Shaping a minibinder around the loops of a Rieske protein

A phenylalanine sits on a loop of this target, with a proline on one side and a histidine on the other. The target is a Rieske 2Fe-2S domain-containing protein from Pseudomonadota, and the binder is a 73-residue miniprotein. All structures and outcomes here are model predictions, and none has been checked by experiment.

Target sequence: MRIKASNLIALCASADVPEDEGLRVELQGMPTIAVYRVNDEYYATDDLCSHGEASLAEGMLKGFEILCPFHLGGFDIRTGKATTAPCYTDIRAYKVLEQEGNLYILQES

Starting binder: PAFRVVRAKRGGYPITAFAPEPPDTPYVVKIRKPGQKLYWILIPQSEAKGMSADEIMRLGFERALAEIREEQQ

The two are predicted to dock like this:
Amino acid sequence: MRIKASNLIALCASADVPEDEGLRVELQGMPTIAVYRVNDEYYATDDLCSHGEASLAEGMLKGFEILCPFHLGGFDIRTGKATTAPCYTDIRAYKVLEQEGNLYILQES
Amino acid sequence: PAFRVVRAKRGGYPITAFAPEPPDTPYVVKIRKPGQKLYWILIPQSEAKGMSADEIMRLGFERALAEIREEQQ
Repeated sequence: MRIKASNLIALCASADVPEDEGLRVELQGMPTIAVYRVNDEYYATDDLCSHGEASLAEGMLKGFEILCPFHLGGFDIRTGKATTAPCYTDIRAYKVLEQEGNLYILQES
Repeated sequence: PAFRVVRAKRGGYPITAFAPEPPDTPYVVKIRKPGQKLYWILIPQSEAKGMSADEIMRLGFERALAEIREEQQ
């Protein structure tokens, strides 16, 4: 099946994404996105922590878990699922595509 | 706490301290020099009692430096 690229949204250059925290990406008309790199694979979630107003990109990335710096609650960056208390409400995860050193998300809906 | 996030520079290292929101959560002191590993130092609130933001950052920086020096040997 071939995917038409009409729903791809540009994020950033892949080289700009650090390995031990996230990168905040602000997009017109969308929530702020946190972008992550693990083993040269890329992931993206909402940047706003569901527990409180906090930037997950500024947190600590350990494996596939991003920990909020204010309460150390965490989320799986692959799924957006809350993994560590006091975070109990999932956040949105986005499918990331890499093309020619640039990262994109597929916007669903 | 008297701060939510404070940023400073010590010994050429940018430092950020995050004050905890829940009462039993530690302070996080994040230290990064460009091109270097990110260091996260957790300081329990009981240990930080009576400390200013600057004192908390200094303690976190000193502990991060110990880790850095050990890794360079």

That phenylalanine is the target's Phe70, and the binder's Arg4, Val5, Phe18 and Glu21 gather around it. Next to it, the target's His71 and Leu72 meet a binder loop carrying Pro22, Thr25 and Pro26. Elsewhere, the target's acidic Asp20, Glu21 and Glu58 face the binder's Arg7, Lys30 and Arg32, while the binder's Leu38 and Trp40 cover the target's Asp20, Glu21, Gly59 and Met60.

Both chains begin with a Glu21, so it pays to watch which is meant. Edits always refer to the binder. Each mutant is built on the best design so far, called the reference, and is compared with it.

1. The R7E, L38Y mutant is predicted to engage the target less strongly than the reference, which stays as it is. On the binder's first strand, Arg7 forms a salt bridge with the target's Glu58. A glutamate there puts like charges together and makes no lasting contact. On the fourth strand, Tyr38 keeps the leucine's contacts and adds a hydrogen bond to the target's Glu21, but the binder's Arg32 loses its salt bridge to that same residue, and its Thr25 leaves the target's Leu72. The lost charge pairs plausibly outweigh the new bond.

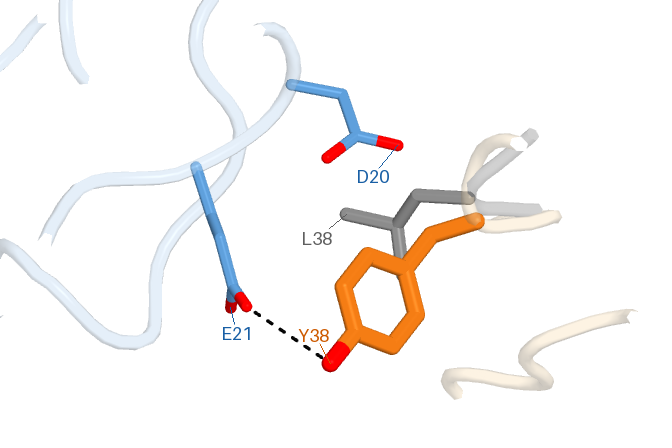
L38Y beside the target's Asp20 and Glu21, with the old side chain in gray, the new one in orange and target residues in blue. Each close-up shows one of several predicted models, with close polar atoms joined by dashes; the text counts only contacts that most of the models share.

2. A19G with R32K seems, in the model, to leave affinity about intact, and neither edit is carried forward. Binder loop position 19 only grazes the target's Phe70, as alanine or glycine. On the third strand, Arg32 bridges to the target's Asp20 and Glu21, whereas lysine pairs only with Asp20. Elsewhere, the binder's Thr25 trades contact with the target's Leu72 for a hydrogen bond to the Phe70 backbone, its Trp40 reaches Leu72, and its Pro22 slips off His71. Gains and losses appear to cancel.

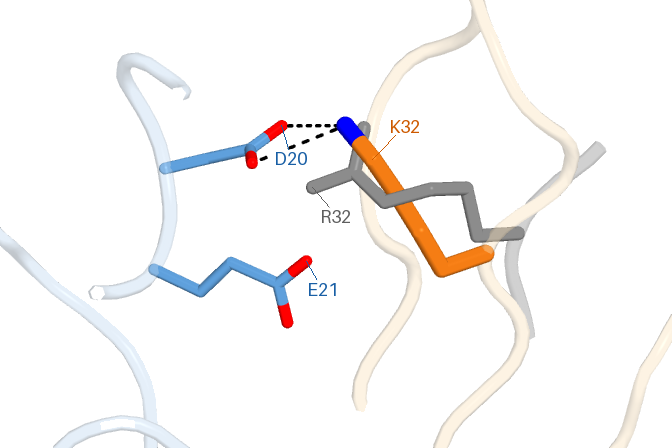
R32K with the target's Asp20 and Glu21.

3. Engineered into the reference, R4L, F18A and V28I are predicted to loosen binding sharply, and are dropped. The model cannot place this mutant reliably, so only the old contacts offer clues. The binder's Arg4, in a loop, hydrogen-bonds to the backbone of the target's Glu53 and leans on Phe70. Its Phe18, on the second strand, spreads across the target's Glu58, Pro69 and Phe70. Leucine has no side-chain donor and alanine cannot fill a ring's space, so both are likelier culprits than the edit at Val28, which only skims the target.

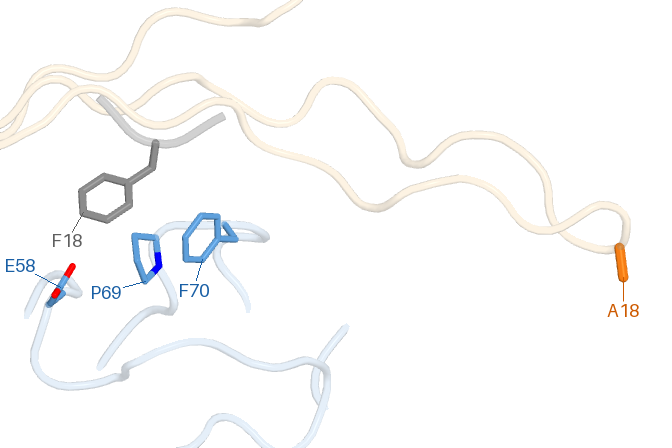
F18A overlaid on the reference pose, with the target's Glu58, Pro69 and Phe70.

4. I'd call P22I with V28L a predicted winner for binding, and this mutant becomes the reference. In the binder's loop, Pro22 touches the target's His71, while isoleucine keeps that contact and extends to Pro86. On the third strand, the longer Leu28 rests against the target's Pro69 and Leu72, which valine hardly reaches. Both edits seem to bring nonpolar surface to places that can use it, though their shares cannot be separated.

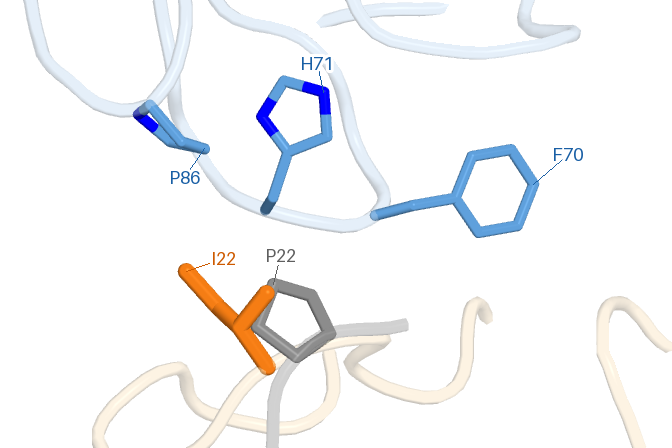
P22I with the target's Phe70, His71 and Pro86.

5. The E21Q, L38A mutant is expected to engage the target far less strongly than the reference and is set aside. The binder's Glu21 makes a backbone-to-backbone hydrogen bond with the target's Phe70. Glutamine still lies against Phe70, but that bond is gone, and the neighboring Ile22 loses the target's Pro86, which suggests a shifted loop. The binder's Ala38 keeps a backbone bond to the target's Asp20 but gives up the leucine's snug fit over Asp20 and Glu21. Both sides of the interface suffer.

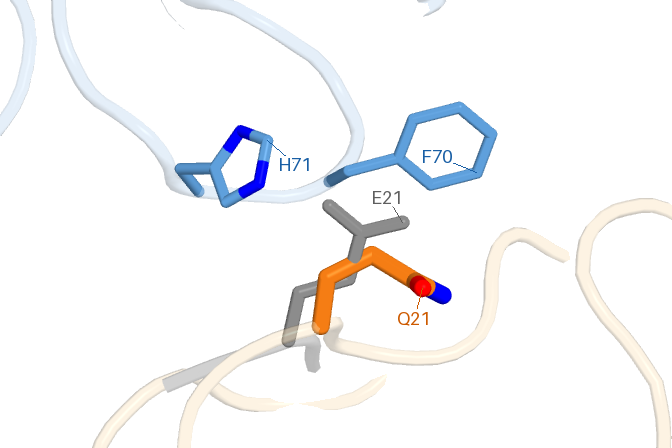
E21Q with the target's Phe70 and His71.

6. Together, R4S, A19G and L38M seem to diminish predicted affinity, so the reference stands. The binder's Ser4 loses the arginine's bond to the target's Glu53 backbone and only brushes Phe70, and its Leu28 comes off the target's Leu72. Gly19 and Met38 reproduce the contacts of the residues they replace. That points to the short side chain at position 4 as the likeliest cost.

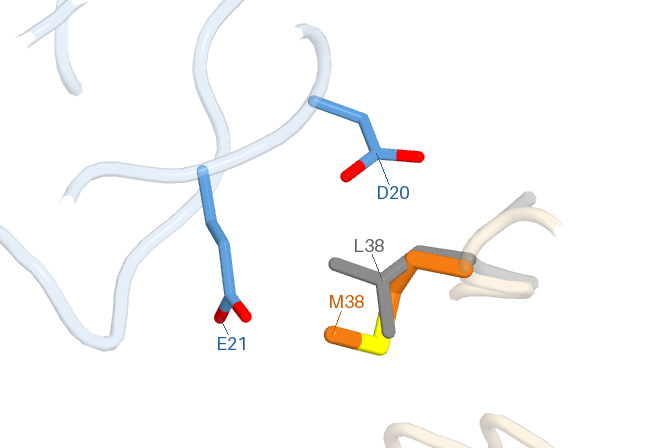
L38M with the target's Asp20 and Glu21.

7. Built into the reference, E21D, L38V and W40N tighten modelled binding, and all are carried forward. The binder's Asp21 keeps the charge and the Phe70 contacts with a shorter side chain. On the fourth strand, Val38 retains only contact with the target's Glu21, while Asn40 hydrogen-bonds to the target's Asp20 backbone and stays against Met60. The binder's Lys30 now lies along the target's Glu58 and bonds to the Gly59 backbone, and its Leu42 reaches Met60. Removing the bulky tryptophan may let the sheet settle closer, even though the binder's Leu28 no longer meets Leu72 and its Arg32 no longer pairs with Asp20.

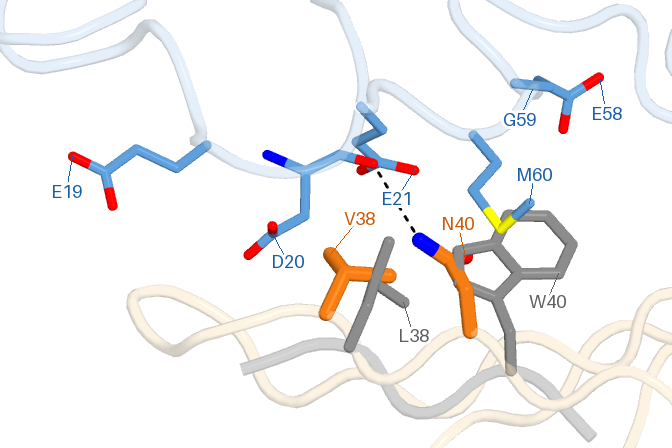
W40N and L38V with the target's Asp20, Glu21, Gly59, Met60 and their neighbors.

8. I'd call D21N, K30R and R32K a heavy predicted loser for binding, and none is kept. No dependable complex emerges. In the reference, the binder's third-strand Lys30 pairs with the target's Glu21 and bonds to the backbones of Glu58 and Gly59. Arginine keeps the charge, but its broad, flat tip may not fit where lysine's compact amine does. Asn21 also removes a charge from the binder loop beside the target's Phe70. R32K was tolerated in mutant 2, albeit in another background, so it is the weakest suspect.

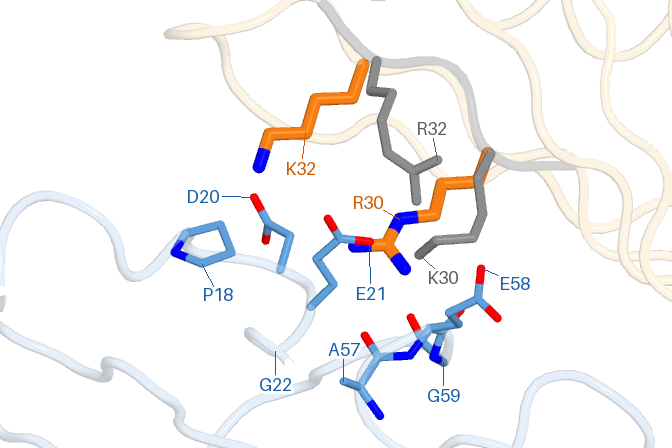
K30R and R32K overlaid on the reference pose, with target residues including Asp20, Glu21, Glu58 and Gly59.

9. The L28M, K37S, V38I, L42E mutant is predicted to engage the target much less strongly, leaving the reference unchanged. Its position on the target is uncertain. The binder's fourth-strand Leu42 sits against the target's Met60 and Leu72, a greasy spot where glutamate would probably be costly to bury. The other edits look milder, but reshape the binder's contacts with Gly59 and Pro69 (position 28), Glu21 (position 38) and, marginally, Asp20 (position 37).

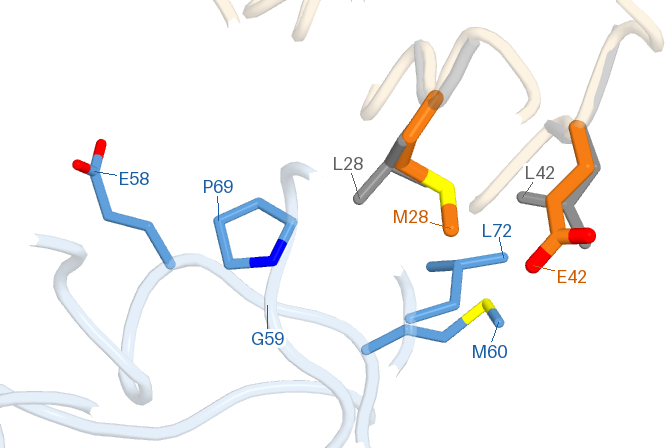
L28M and L42E overlaid on the reference pose, with the target's Glu58, Gly59, Met60, Pro69 and Leu72.

10. K30L, V38A and L42Y appear to cut computed affinity severely and are discarded. Again the model finds no convincing arrangement. Leucine at binder position 30 can supply neither the salt bridge to the target's Glu21 nor the side-chain bonds to the Glu58 and Gly59 backbone. Ala38 offers less surface to the target's Glu21, and Tyr42 may crowd its Met60 and Leu72.

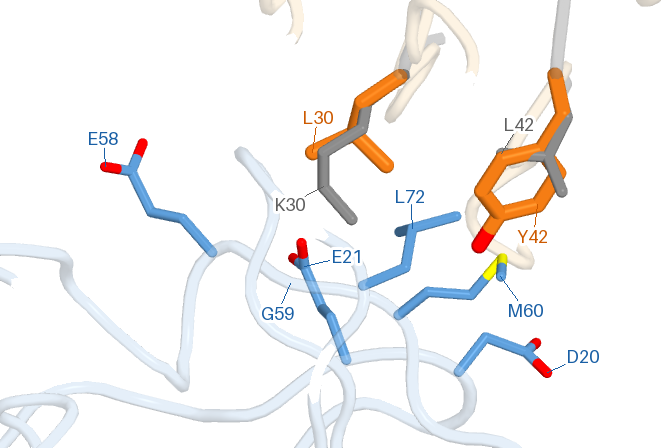
K30L and L42Y overlaid on the reference pose, with target residues including Glu21, Glu58, Met60 and Leu72.

11. Introduced into the reference, R4M and N40H loosen predicted binding and are not retained. The binder's His40 preserves the asparagine's contacts and adds some packing with the target's Asp20, although its Lys30 no longer lies along Glu58. Met4 loses the bond to the target's Glu53 backbone and scarcely meets Phe70. Since a long nonpolar chain misses the same contacts as serine, arginine's polar tip may be what holds this side chain in place.

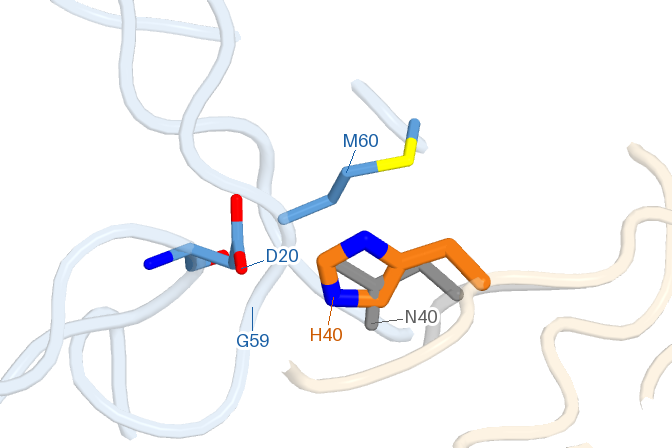
N40H with the target's Asp20, Gly59 and Met60.

12. I'd call V5K, T25A and Q36G a winner for modelled binding, and the mutant takes over as the reference. First-strand position 5 gives up valine's contact with the target's Phe70, and the lysine forms a salt bridge with Glu58, alongside the binder's Arg7. Ala25 stays on the target's His71 but lets go of Leu72, and Gly36 makes only a glancing contact with the target's Pro18. The added charge pair is the most plausible source of the gain.

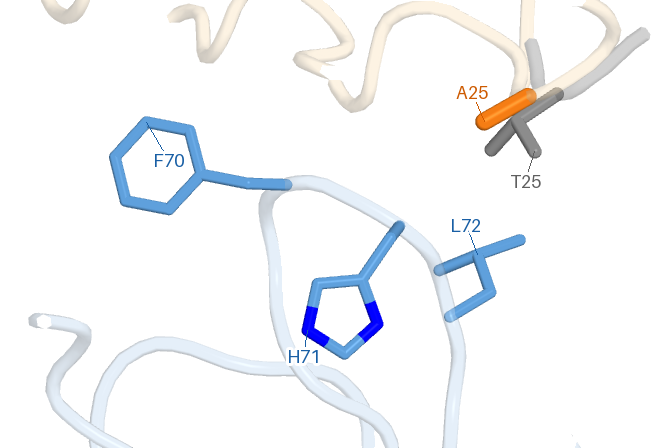
T25A with the target's Phe70, His71 and Leu72.

13. The V6A, R32Y, N40M, F61L mutant is computed to engage the target more strongly and becomes the new reference. The binder's Tyr32 replaces a salt bridge to the target's Glu21 with a hydrogen bond and close ring contact. Met40 gives up a hydrogen bond but nestles against the target's Asp20 and Met60, and the binder's Val38 gains a backbone bond and packing with Asp20. The binder's Leu28 and Lys30 shed some packing. An acidic patch can apparently reward shape as well as charge. Positions 6 and 61 make no lasting target contact, so any effect of theirs is probably indirect.

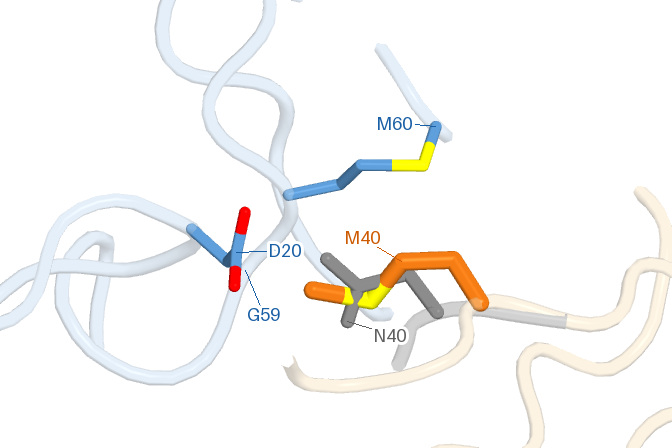
N40M with the target's Asp20, Gly59 and Met60.

14. D21Q with K30R seems to diminish modelled affinity drastically, and the reference holds. The mutant cannot be placed with confidence. As in mutant 8, a neutral amide replaces the binder's Asp21 beside the target's Phe70, while arginine replaces the lysine that ties together the target's Glu21, Glu58 and Gly59. Position 32 is untouched this time, so the pair is enough, but which edit matters more remains open.

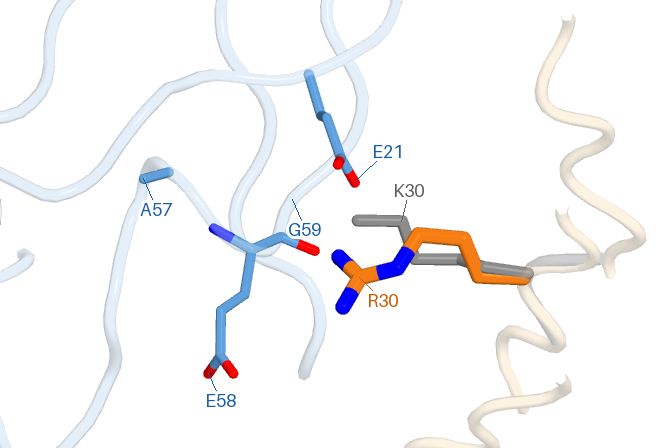
K30R overlaid on the reference pose, with the target's Glu21, Ala57, Glu58 and Gly59.

15. Engineered into the reference, D21E, L28I and M40R are predicted to loosen binding greatly and go no further. There is no trustworthy pose to inspect. The binder's Arg40 might suit the target's Asp20, but it would also bring a charge up against Met60. Ile28 branches closer to the backbone than leucine and may fit the target's Pro69 poorly. Glu21 restores the binder's starting residue, now in different surroundings.

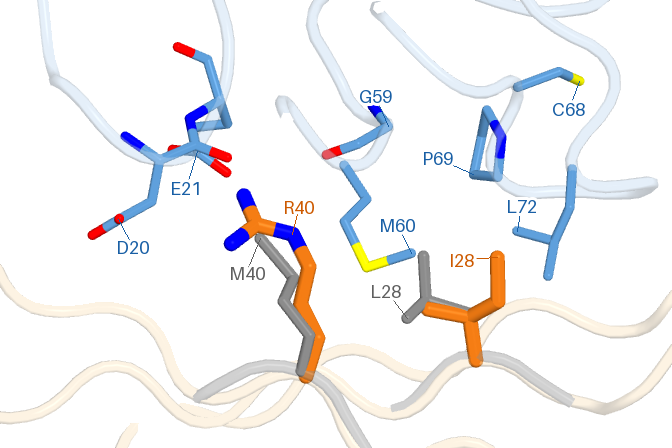
M40R and L28I overlaid on the reference pose, with target residues including Asp20, Met60, Pro69 and Leu72.

16. I'd call D21E with Y32K a big predicted loser for binding, and both edits are left behind. The binder's Glu21 makes the same contacts with the target's Phe70 as aspartate does, so contacts reveal no penalty there. Lys32, despite its complementary charge, finds no stable partner: the tyrosine's hold on the target's Glu21 disappears, as does the packing of the binder's Val38 against Asp20. Lysine could stand in for arginine in mutant 2, but it seems a poor substitute for the ring.

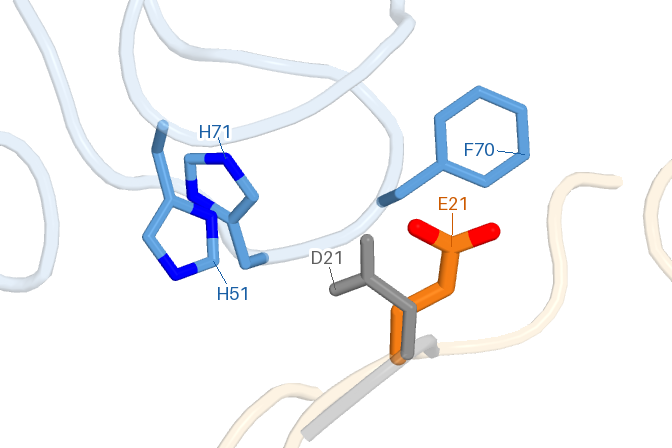
D21E with the target's His51, Phe70 and His71.

17. The K30E, V38N mutant is expected to engage the target far more weakly than the reference, which remains in place. The model settles on no reliable complex. Glutamate at binder position 30 would face the target's Glu21 and the backbone oxygens around Glu58 and Gly59, probably turning attraction into repulsion. Asn38 also puts a polar group where the binder's valine rests against the target's Asp20.

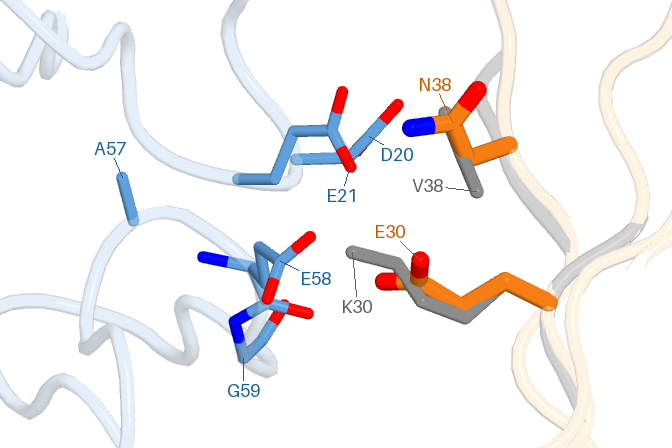
K30E and V38N overlaid on the reference pose, with the target's Asp20, Glu21, Ala57, Glu58 and Gly59.

18. F18N, D21N and Y32L seem to erode predicted affinity badly and are not adopted. With no credible pose, the explanation rests on what is removed. The binder loses the ring that covers the target's Glu58, Pro69 and Phe70, the charge on its own loop at position 21, and the tyrosine hydroxyl that can bond to the target's Glu21. Any of these could contribute.

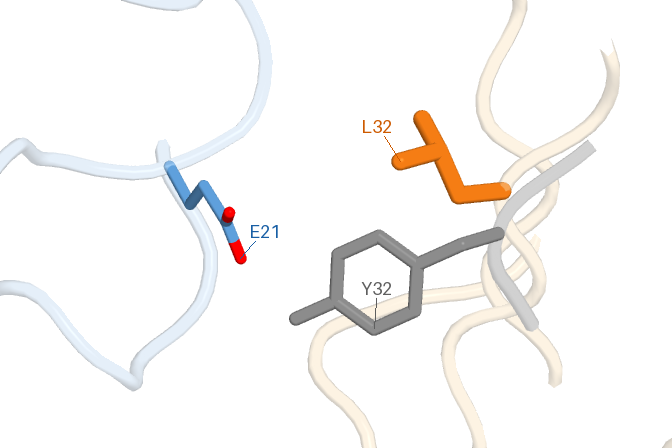
Y32L overlaid on the reference pose, with the target's Glu21.

The best design overall is mutant 13, which carries forward the edits of mutants 4, 7 and 12. It is predicted to bind far better than the starting design, and its interface is modelled with confidence.

Final binder: PAFRKARAKRGGYPITAFAPDIPDAPYLVKIYKPGGKVYMILIPQSEAKGMSADEIMRLGLERALAEIREEQQ

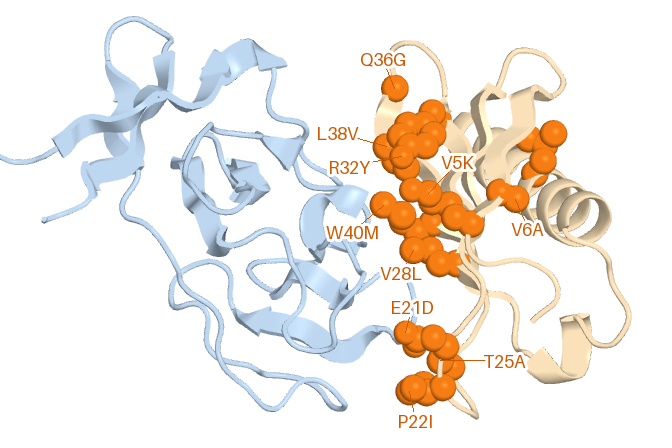
The final complex, with the target in pale blue, the binder in pale orange and side chains that differ from the start as orange spheres.

What does this target want from a binder? Since edits always came in groups, the preference at any one position is an inference. Around the target's Phe70, the predictions favor an aromatic ring at binder position 18, an arginine at 4 that reaches the Glu53 backbone, and an aspartate at 21 whose backbone bonds to Phe70. They also favor aliphatic side chains on the nearby nonpolar surface: Ile22 on the target's His71 and Pro86, Leu28 on Pro69, and Leu42 with Pro26 on Leu72.

On the acidic side, the predictions favor the binder's Lys5 and Arg7 opposite the target's Glu58, and lysine specifically at 30, where it joins the target's Glu21 to the Glu58 and Gly59 backbone. The target's Asp20, Glu21 and Met60 appear to welcome close-fitting neutral partners, namely Tyr32, Val38 and Met40.

The predictions argue against acids at binder positions 7, 30 and 42, neutral amides at 21, and trading away Arg4 or the rings at 18 and 32. Even a conservative swap deserves caution at Lys30, since every mutant that replaces it, including those with arginine, loses a reliable modelled fit to the target.